# Fitting a helical minibinder to an archease surface

This site poses a problem of mixed chemistry. An acidic helix lies beside a strand and loop, with aromatic and aliphatic side chains exposed among the charges. A binder has to cover that surface while paying the cost of stripping water from its polar groups.

The target is an archease domain-containing protein from an unclassified member of candidate division Zixibacteria, and its sequence here may be a single domain. The binder has 75 residues and faces it with helices 2 and 3.

Target sequence: MPYKYTDIYSTADVGMIVTGRSLNELFADAALGLTEVVVDLEGLDDGRQIDIELEADSLDDLFFIWLSEVVYHKDADSFLVKKVNVNIETVGRIKLKAELYGDTIDPLRHTLKVDVKAVTLYRLKVEQINDHWRGEAVFDL

Starting binder: NKLIEKYKKKLKEMLKKLEEAGKSKKKIDYFERQIKELLEYAEKDHEKDNEENLKKYFSLIKYFFKRADILLKEQ

A model of the two together, with the target as the first chain:
């Protein structure tokens, strides 16, 4: 599993740790990890598409606004992410382009679990460890 | 800090504009939560004189204002 949860039994938040062989893989898997807090991924279709472009001054900031975009589209567009294509460029200002494929929230088709209200800055971090990347985030429920 | 107070005032104005534009309460509540939390971090780190973190919080606050402005302009 590219991600695991920490503090799962907290009534106020849940932590997530994600790993990836590249930044692109890390960010894609982080979006899926956030979504799986909310819903079982297995039941999702991928027939809707949303395109996202972001810029940030650091990888930590990019990770925060990236996950915040996932929460935003869930709340604003009833969109649940099933599959992600991400491309991150780190030369100069850090840029992200992504194609998100997913489904519209439907309680009759989906196994809904716990809502995520926001991404926090608490313990939020992206770092390179040897030949792989590690990300950590905490979500308010 | 003058910039913190500026963003607090801008938040009230933005929430009012979203409400008058008929945007959903759920979308409005999202921006209120996100920006207020960042302002709280900024207030705490201002007291600790942590200038690097303050720049980060303000950059992220600007992101949410830009996202909210996009929402305001949508049909």
């Amino acid at each position: 599993m590219p991600y695991k949860y920490t503090d799962i039994y907290s009534t106020a938040d849940v932590g997530m740790i994600v790993t990836g062989r590249s930044l692109n893989e890390l960010f894609a898997d982080a979006a899926l990890g956030l979504t799986e807090v909310v819903v079982d991924l297995e039941g999702l279709d991928d027939g809707r598409q949303i395109d996202i472009e972001l810029e940030a001054d650091s990888l930590d900031d990019l990770f925060f606004i990236w996950l915040s975009e996932v929460v935003y589209h869930k709340d604003a567009d009833s969109f649940l992410v099933k599959k992600v294509n991400v491309n991150i460029e780190t030369v100069g200002r850090i840029k992200l382009k992504a194609e998100l494929y997913g489904d519209t929230i439907d309680p009759l088709r989906h196994t809904l679990k716990v809502d995520v209200k926001a991404v926090t800055l608490y313990r939020l971090k992206v770092e390179q460890i040897n030949d792989h990347w590690r990300g950590e985030a905490v979500f308010d429920l | 800090n003058k910039l913190i107070e500026k963003y607090k005032k801008k938040l009230k104005e933005m929430l009012k504009k979203l409400e008058e534009a008929g945007k959903s309460k759920k979308k409005i509540d999202y921006f209120e939560r996100q920006i207020k939390e960042l302002l709280e971090y900024a207030e705490k780190d201002h007291e600790k004189d942590n200038e690097e973190n303050l720049k980060k919080y303000f950059s992220l606050i600007k992101y949410f204002f830009k996202r909210a402005d996009i929402l305001l302009k949508e049909q």

All structures here are computed, and each outcome is a comparison of predicted interfaces, with nothing measured. Every swap is in the binder, and each round starts from the working design, the best one so far.

## Round 1: H46V, S59K

When you put H46V and S59K into the binder, predicted affinity falls. Binder Ser59 only grazes target Asp57, whereas lysine reaches it to form a salt bridge. Position 46 has no steady target contact with either residue, so the contacts don't explain the loss. Valine's low helix propensity may matter, but the swaps aren't separated. The starting design stays.

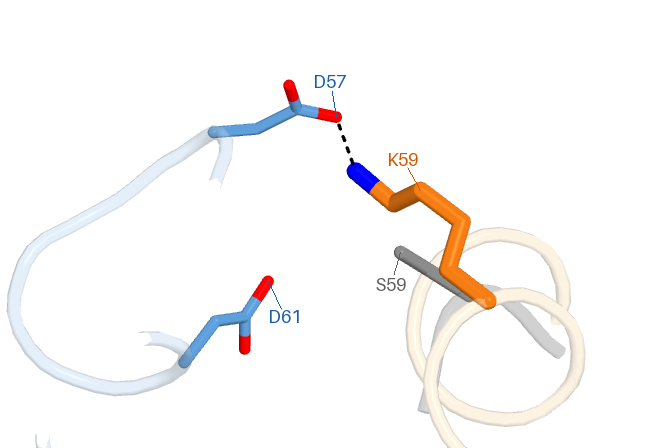
S59K near target Asp57 and Asp61, with the old side chain in gray, the new one in orange and target residues in blue. Throughout, dashed lines are the polar contacts of just the one model drawn; the text goes by what most predictions agree on, which may be fewer bonds.

## Round 2: E37L, Y63G, R67L

Predicted affinity after E37L, Y63G and R67L is sharply reduced. In the working design, Tyr63 lies against target Ile65 and hydrogen-bonds to target Glu69, while Arg67 pairs with that glutamate and leans on target Tyr72. Binder Glu37 sits near a like charge, target Asp140. The variant cannot be placed reliably, so its contacts are unknown, though removing the partners of Glu69 is a plausible cause. Nothing is kept.

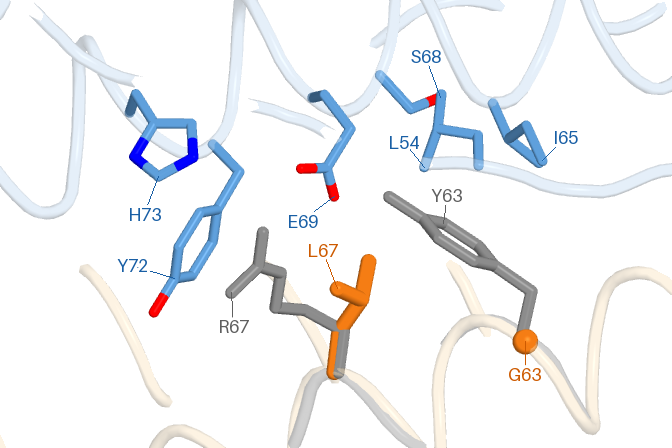
R67L and Y63G, with the variant laid onto the earlier pose, near target Ile65, Glu69 and Tyr72.

## Round 3: R33N

R33N seems to leave predicted affinity about intact. Binder Arg33 only brushes target Lys117, and the shorter asparagine has no steady contact, so there is apparently little to lose here. The working design keeps its arginine.

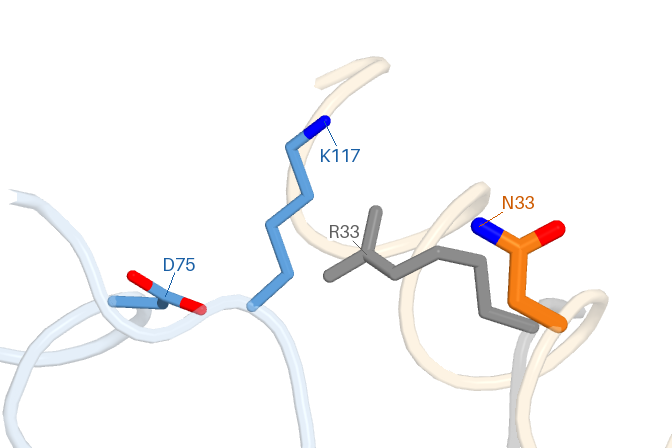
R33N beside target Asp75 and Lys117.

## Round 4: R33N, E37L

In this binder, R33N with E37L reduces modelled binding. Binder Asn33 skims target Lys117, as arginine does. Leu37 removes the negative charge near target Asp140 and rests on target Thr120, which looks favorable on paper. Since R33N alone is neutral, suspicion falls on E37L or the pairing, but the contacts don't show why. Both are dropped.

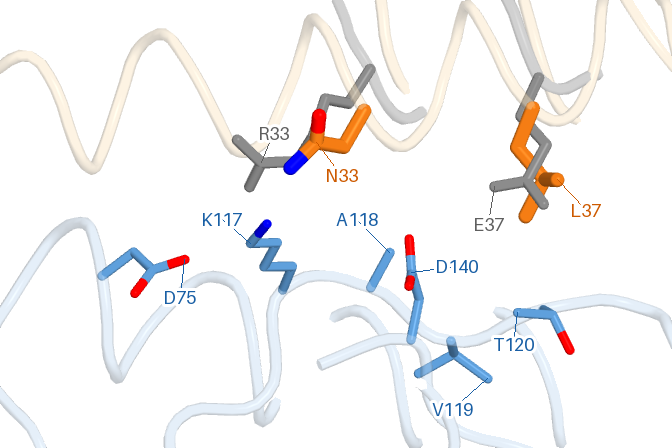
R33N and E37L with target Lys117, Thr120 and Asp140.

## Round 5: K26R, K56R, S59K, Y63H

At first pass, K26R, K56R, S59K and Y63H seem to help predicted binding. Binder Arg26 keeps the lysine's salt bridge to target Asp75 and also reaches target Asp115, though it comes close to the positive target Lys74. On helix 3, Arg56 turns a simple contact with target Asp61 into a salt bridge, and Lys59 pairs with target Asp57. Binder His63 preserves the contact with target Ile65 and the hydrogen bond to target Glu69.

Elsewhere, binder Gln34 gains hydrogen bonds to target Ser68 and the backbone of target Val119, and binder Leu38 meets target Phe64. Better charge pairing is a reasonable reading, since arginine's broad guanidinium suits carboxylates. No single swap can take the credit, and the Lys59 bridge also forms in the losing variant of round 1. All four enter the working design.

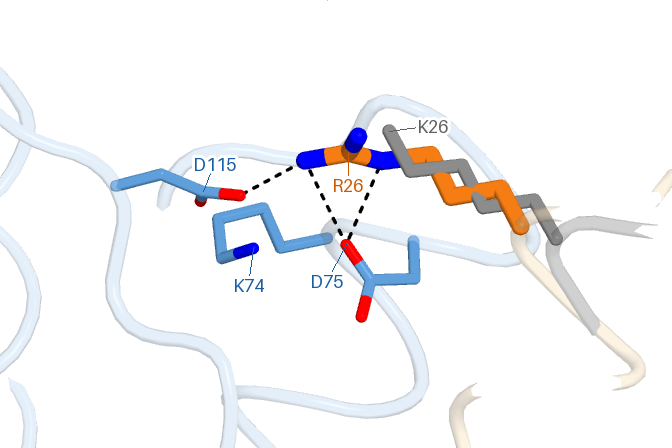
K26R among target Lys74, Asp75 and Asp115.

## Round 6: Y30L, R33M, F64L

When you put Y30L, R33M and F64L into the binder, computed affinity falls steeply. Beforehand, binder Tyr30 covers target Val71 and Tyr72 and hydrogen-bonds to the backbone of target Ser68. Binder Arg33 lies along target Lys117, and binder Phe64 meets the target's own Phe64 and Ser68. The variant has no dependable placement. Trading both rings for leucines may leave too little surface in contact, and the set is discarded.

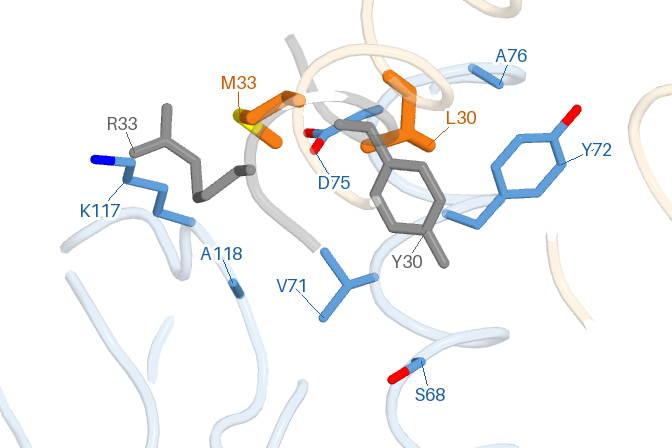
Y30L and R33M near target Ser68, Val71, Tyr72 and Lys117.

## Round 7: Y41L, K59V, L60M

Expected affinity after Y41L, K59V and L60M is greatly reduced. Binder Tyr41 rests on target Leu121 and hydrogen-bonds to the backbone of target Tyr122, and leucine does neither. Binder Val59 gives up the salt bridge to target Asp57. Met60 keeps the leucine's neighbors, target Asp61, Phe64 and Leu121, so the other swaps are the likelier culprits, though binder Arg26 also loses target Asp115. The working design is unchanged.

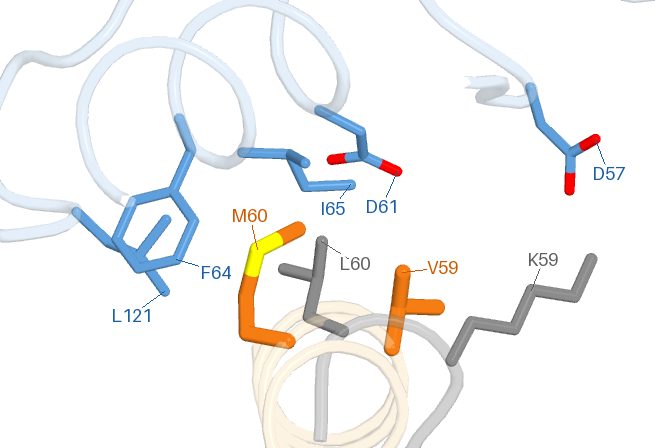
L60M and K59V facing target Asp57, Asp61, Phe64 and Leu121.

## Round 8: R26E, R67Y

R26E with R67Y seems to diminish predicted affinity severely. Binder Glu26 loses the salt bridges to target Asp75 and Asp115 and brings a negative charge toward them. Binder Tyr67 still hydrogen-bonds to target Glu69 but cannot balance its charge, and binder His63 loses its bond to the same glutamate. Both swaps remove positive charge opposite target acids, which probably explains the drop. Neither is kept.

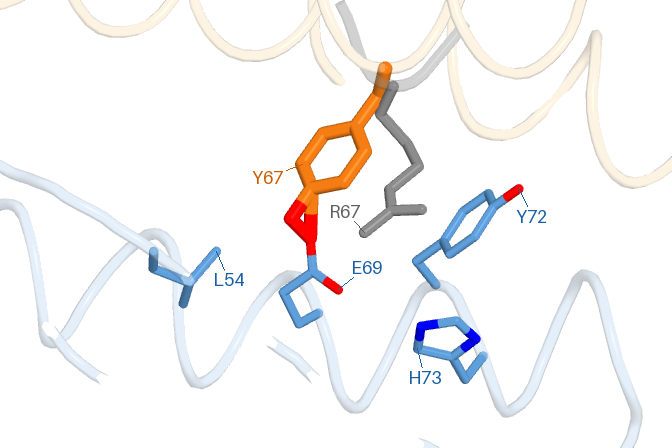
R67Y beside target Glu69, Tyr72 and His73.

## Round 9: K27M

In this binder, K27M boosts predicted binding. Binder Lys27 contacts target Ala76, while methionine spreads across target Tyr72, Asp75 and Ala76. This swap comes alone, so the gain belongs to it. A flexible, uncharged side chain probably settles against this end of the target helix more easily than one whose tip needs water. Met27 joins the working design.

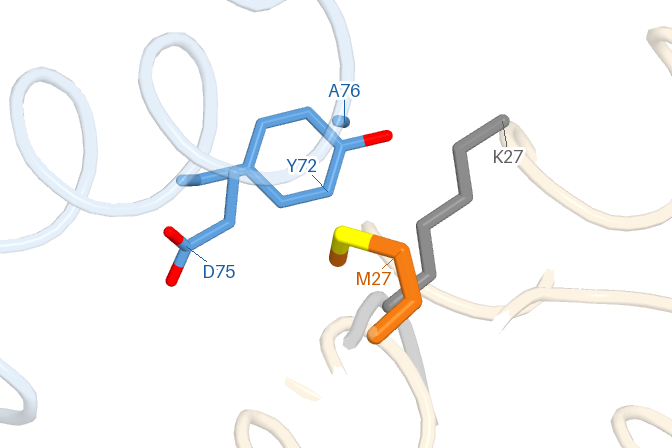
K27M with target Tyr72, Asp75 and Ala76.

## Round 10: R56Y

At first pass, R56Y seems to hurt modelled binding badly. The tyrosine touches target Asp61 and Leu121, but the salt bridge to Asp61 is gone, and binder Leu38 slips off target Phe64. This isolated swap suggests that extra ring contact is a poor substitute for charge pairing here. Arg56 stays.

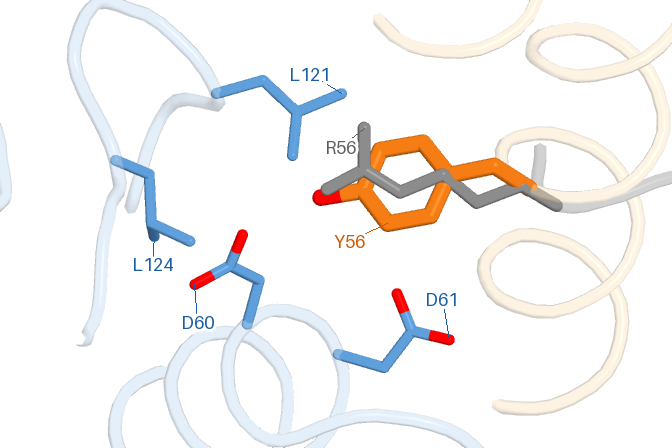
R56Y near target Asp60, Asp61 and Leu121.

## Round 11: L60I, F64L

When you put L60I and F64L into the binder, predicted affinity falls a long way. Binder Leu60 spans target Asp61, Phe64 and Leu121, but isoleucine, which branches closer to the backbone, retains only the phenylalanine. Binder Leu64 loses the ring's contacts with target Phe64 and Ser68. Both replacements are hydrophobic, so shape and reach appear to matter on this patch. Both are dropped.

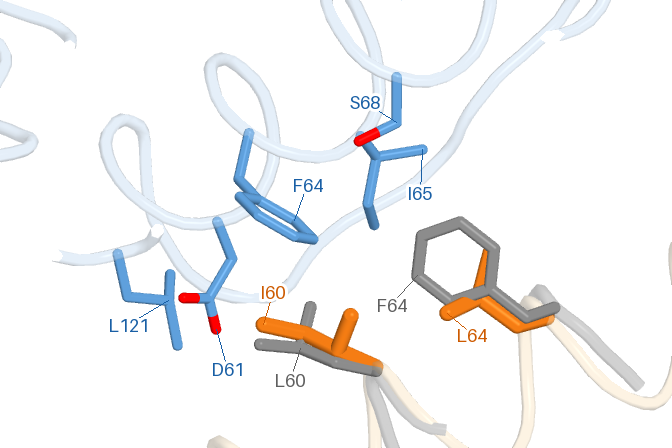
L60I and F64L opposite target Asp61, Phe64, Ser68 and Leu121.

## Round 12: M27E, R56A, L60K, F64Q

Computed affinity after M27E, R56A, L60K and F64Q is drastically reduced. No trustworthy pose emerges, so we can reason only from the old contacts. Binder Glu27 would put an acid by target Asp75, and Ala56 cannot bridge to target Asp61. Binder Lys60 and Gln64 would bring polar groups onto the nonpolar patch around target Phe64. Any of these could be costly, and none is kept.

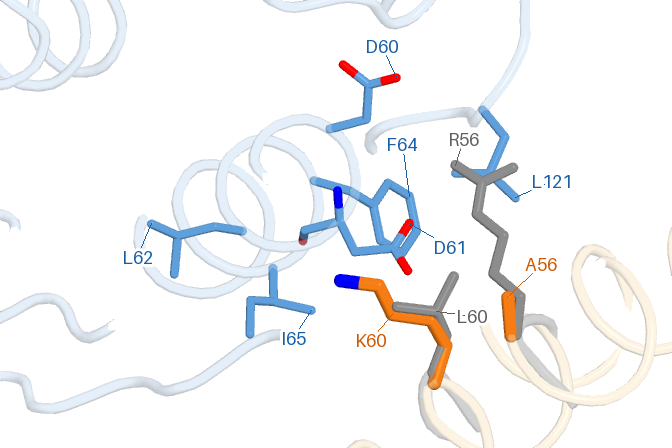
L60K and R56A, with the variant laid onto the earlier pose, near target Asp61, Phe64 and Leu121.

## Round 13: R56H, Y57I, F64Y

Together, R56H, Y57I and F64Y seem to diminish predicted affinity greatly. Binder His56 makes a hydrogen bond to target Asp61 in place of the salt bridge, and Ile57 scarcely reaches target Leu121, where tyrosine sits snugly. Binder Tyr64 keeps the ring contacts and adds a hydrogen bond to target Ser68, while binder His63 loses its hold on target Glu69. The new hydrogen bonds apparently don't repay the losses, and the working design stands.

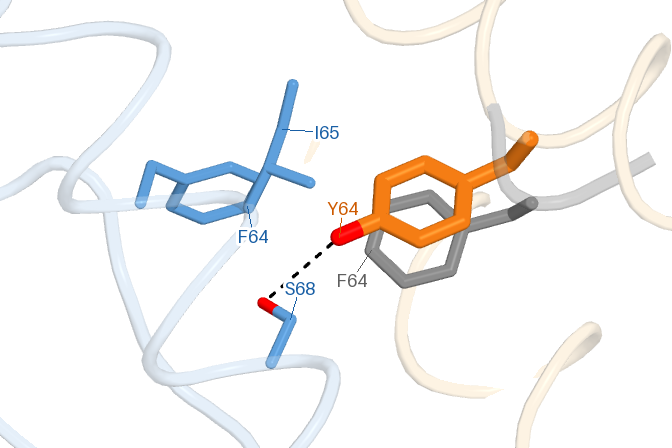
F64Y with target Phe64, Ile65 and Ser68.

## Round 14: Q34M, E37K, R56T

In this binder, Q34M, E37K and R56T strongly reduce modelled binding. Binder Met34 trades glutamine's hydrogen bond to target Ser68 for contact with target Phe64. Lys37 turns a like-charge approach to target Asp140 into a salt bridge, but Thr56 hardly reaches target Asp61. Losing Arg56 is the natural suspect given round 10, and it could mask whatever the other swaps do. All are discarded.

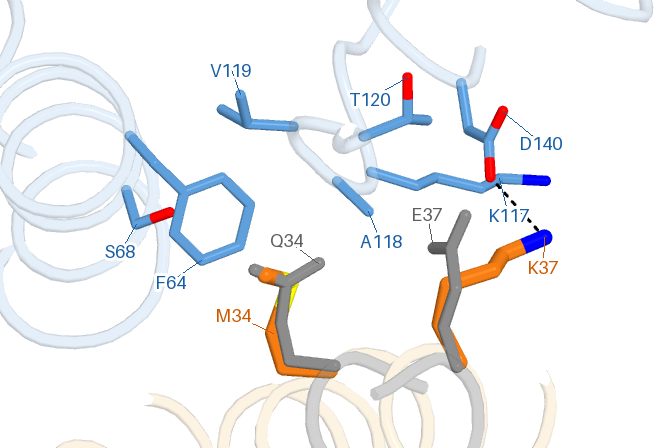
Q34M and E37K near target Phe64, Ser68, Ala118 and Asp140.

## Round 15: Y30F, L71A

At first pass, Y30F with L71A seems to help predicted binding. Binder Phe30 still covers target Val71 and Tyr72 but gives up the hydrogen bond to the backbone of target Ser68. Binder position 71 only grazes target Tyr72 either way, and Met27 loses contact with target Tyr72 and Asp75. These contacts don't explain a gain. Perhaps burying the hydroxyl costs more than its bond returns, or alanine steadies the helix. Both swaps are carried forward.

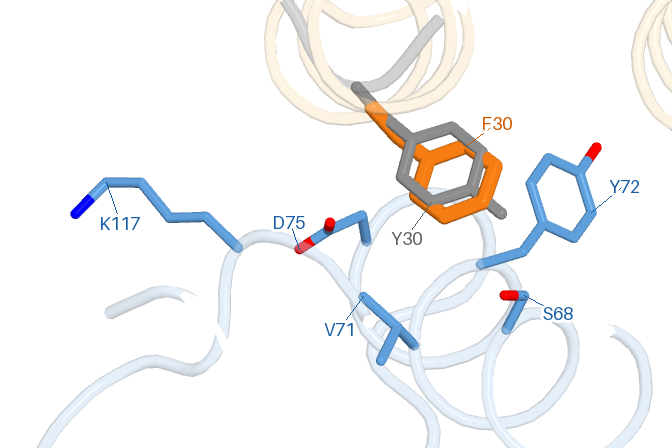
Y30F beside target Ser68, Val71 and Tyr72.

## Round 16: E20D, E37L, D49G

When you put E20D, E37L and D49G into the binder, predicted affinity rises. Binder positions 20 and 49 have no steady target contact before or after. Leu37 removes the acid beside target Asp140 and lightly brushes that residue and target Ala118 through Thr120. Binder Tyr41 shifts its backbone hydrogen bond from target Tyr122 to Leu121.

Relief of repulsion is a tempting explanation, but E37L is also part of the loss in round 4. Its effect may depend on context, such as keeping binder Arg33, or the gain may come from the other swaps. All three enter the working design.

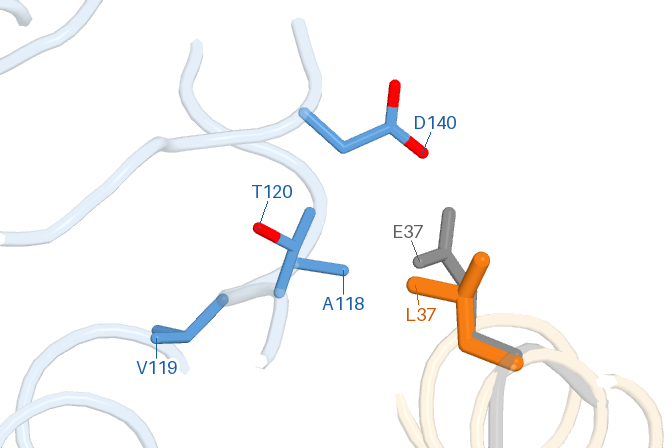
E37L with target Ala118, Val119, Thr120 and Asp140.

## Round 17: F30Y, L60V

Modelled affinity after F30Y and L60V is reduced. Binder Tyr30 regains its hydrogen bond to the backbone of target Ser68, while the shorter Val60 keeps target Asp61 and Phe64 but loses target Leu121. That fits the preferences suggested by rounds 11 and 15, although the blame can't be divided. Phe30 and Leu60 stay.

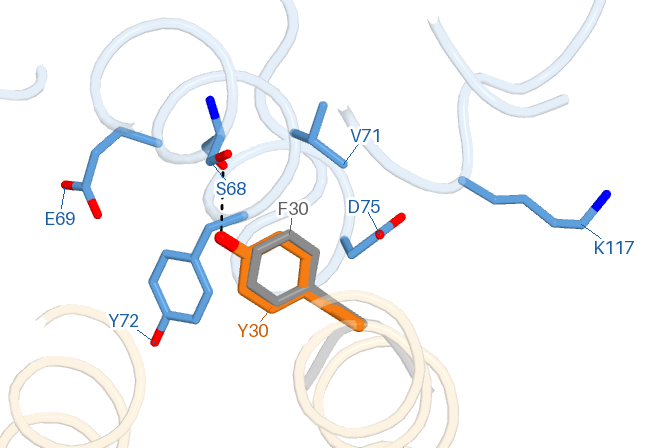
F30Y near target Ser68, Val71 and Tyr72.

## Round 18: F30L, L37A, Y41S, F64W

The set F30L, L37A, Y41S and F64W seems to diminish predicted affinity sharply. Binder Leu30 still touches target Val71 and Tyr72, but Ala37 and Ser41 have no steady contact, so Tyr41's grip on target Leu121 is lost. Binder Trp64 leaves target Phe64 and lies against target Ser68 and Tyr72. Uncovering the nonpolar patch is a likely cause, and the set is dropped.

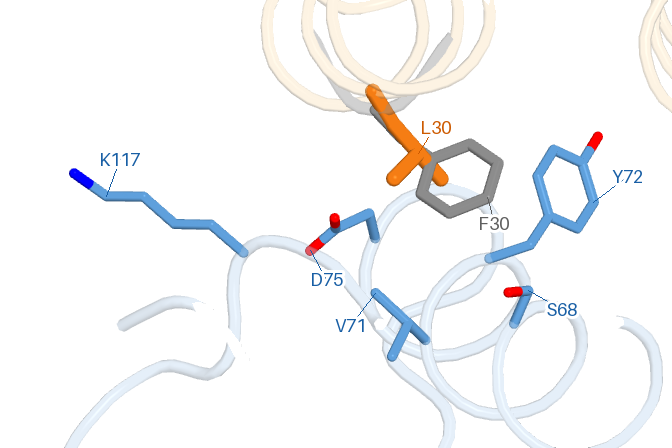
F30L facing target Ser68, Val71 and Tyr72.

## The final design

The best design overall comes from round 16, and its predicted binding is far better than the start's, with a confidently modelled interface. It carries E20D, K26R, K27M, Y30F, E37L, D49G, K56R, S59K, Y63H and L71A.

Final binder: NKLIEKYKKKLKEMLKKLEDAGKSKRMIDFFERQIKLLLEYAEKDHEKGNEENLKRYFKLIKHFFKRADIALKEQ

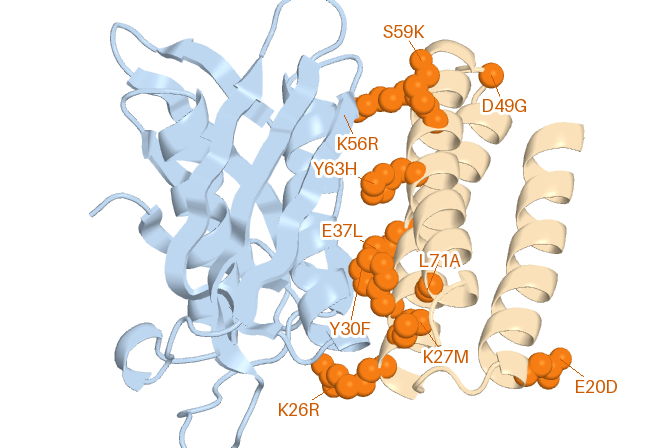
The whole final complex, with the target in pale blue, the binder in pale orange and side chains that differ from the start as orange spheres.

## What this target wants from a binder

The predictions favor a closely fitted nonpolar center. Binder Leu38, Tyr41, Tyr57, Leu60 and Phe64 cover the patch formed by target Phe64 and Leu121, with Tyr41 and nearby Gln34 hydrogen-bonding to the target backbone. Binder Phe30 and Phe31 lay their rings against target Tyr72, and methionine is favored over lysine at binder position 27, beside target Ala76.

Around that center, they favor positive side chains opposite the target's acids: binder Arg26 for Asp75 and Asp115, Arg56 for Asp61, Lys59 for Asp57, and Arg67 for Glu69, helped by a hydrogen bond from binder His63. In the final model, binder Arg33 also pairs with target Asp140. Met27 and Arg56 have the support of single swaps, whereas the other preferences rest on grouped swaps or contacts alone, and the evidence for Leu37 is mixed.

The predictions disfavor removing or reversing the charges on that acidic rim, putting polar residues in the center, and shrinking or reshaping binder positions 41, 60 and 64. An added salt bridge or hydrogen bond is no assurance of better predicted binding, especially when existing packing or charge pairs are lost alongside it.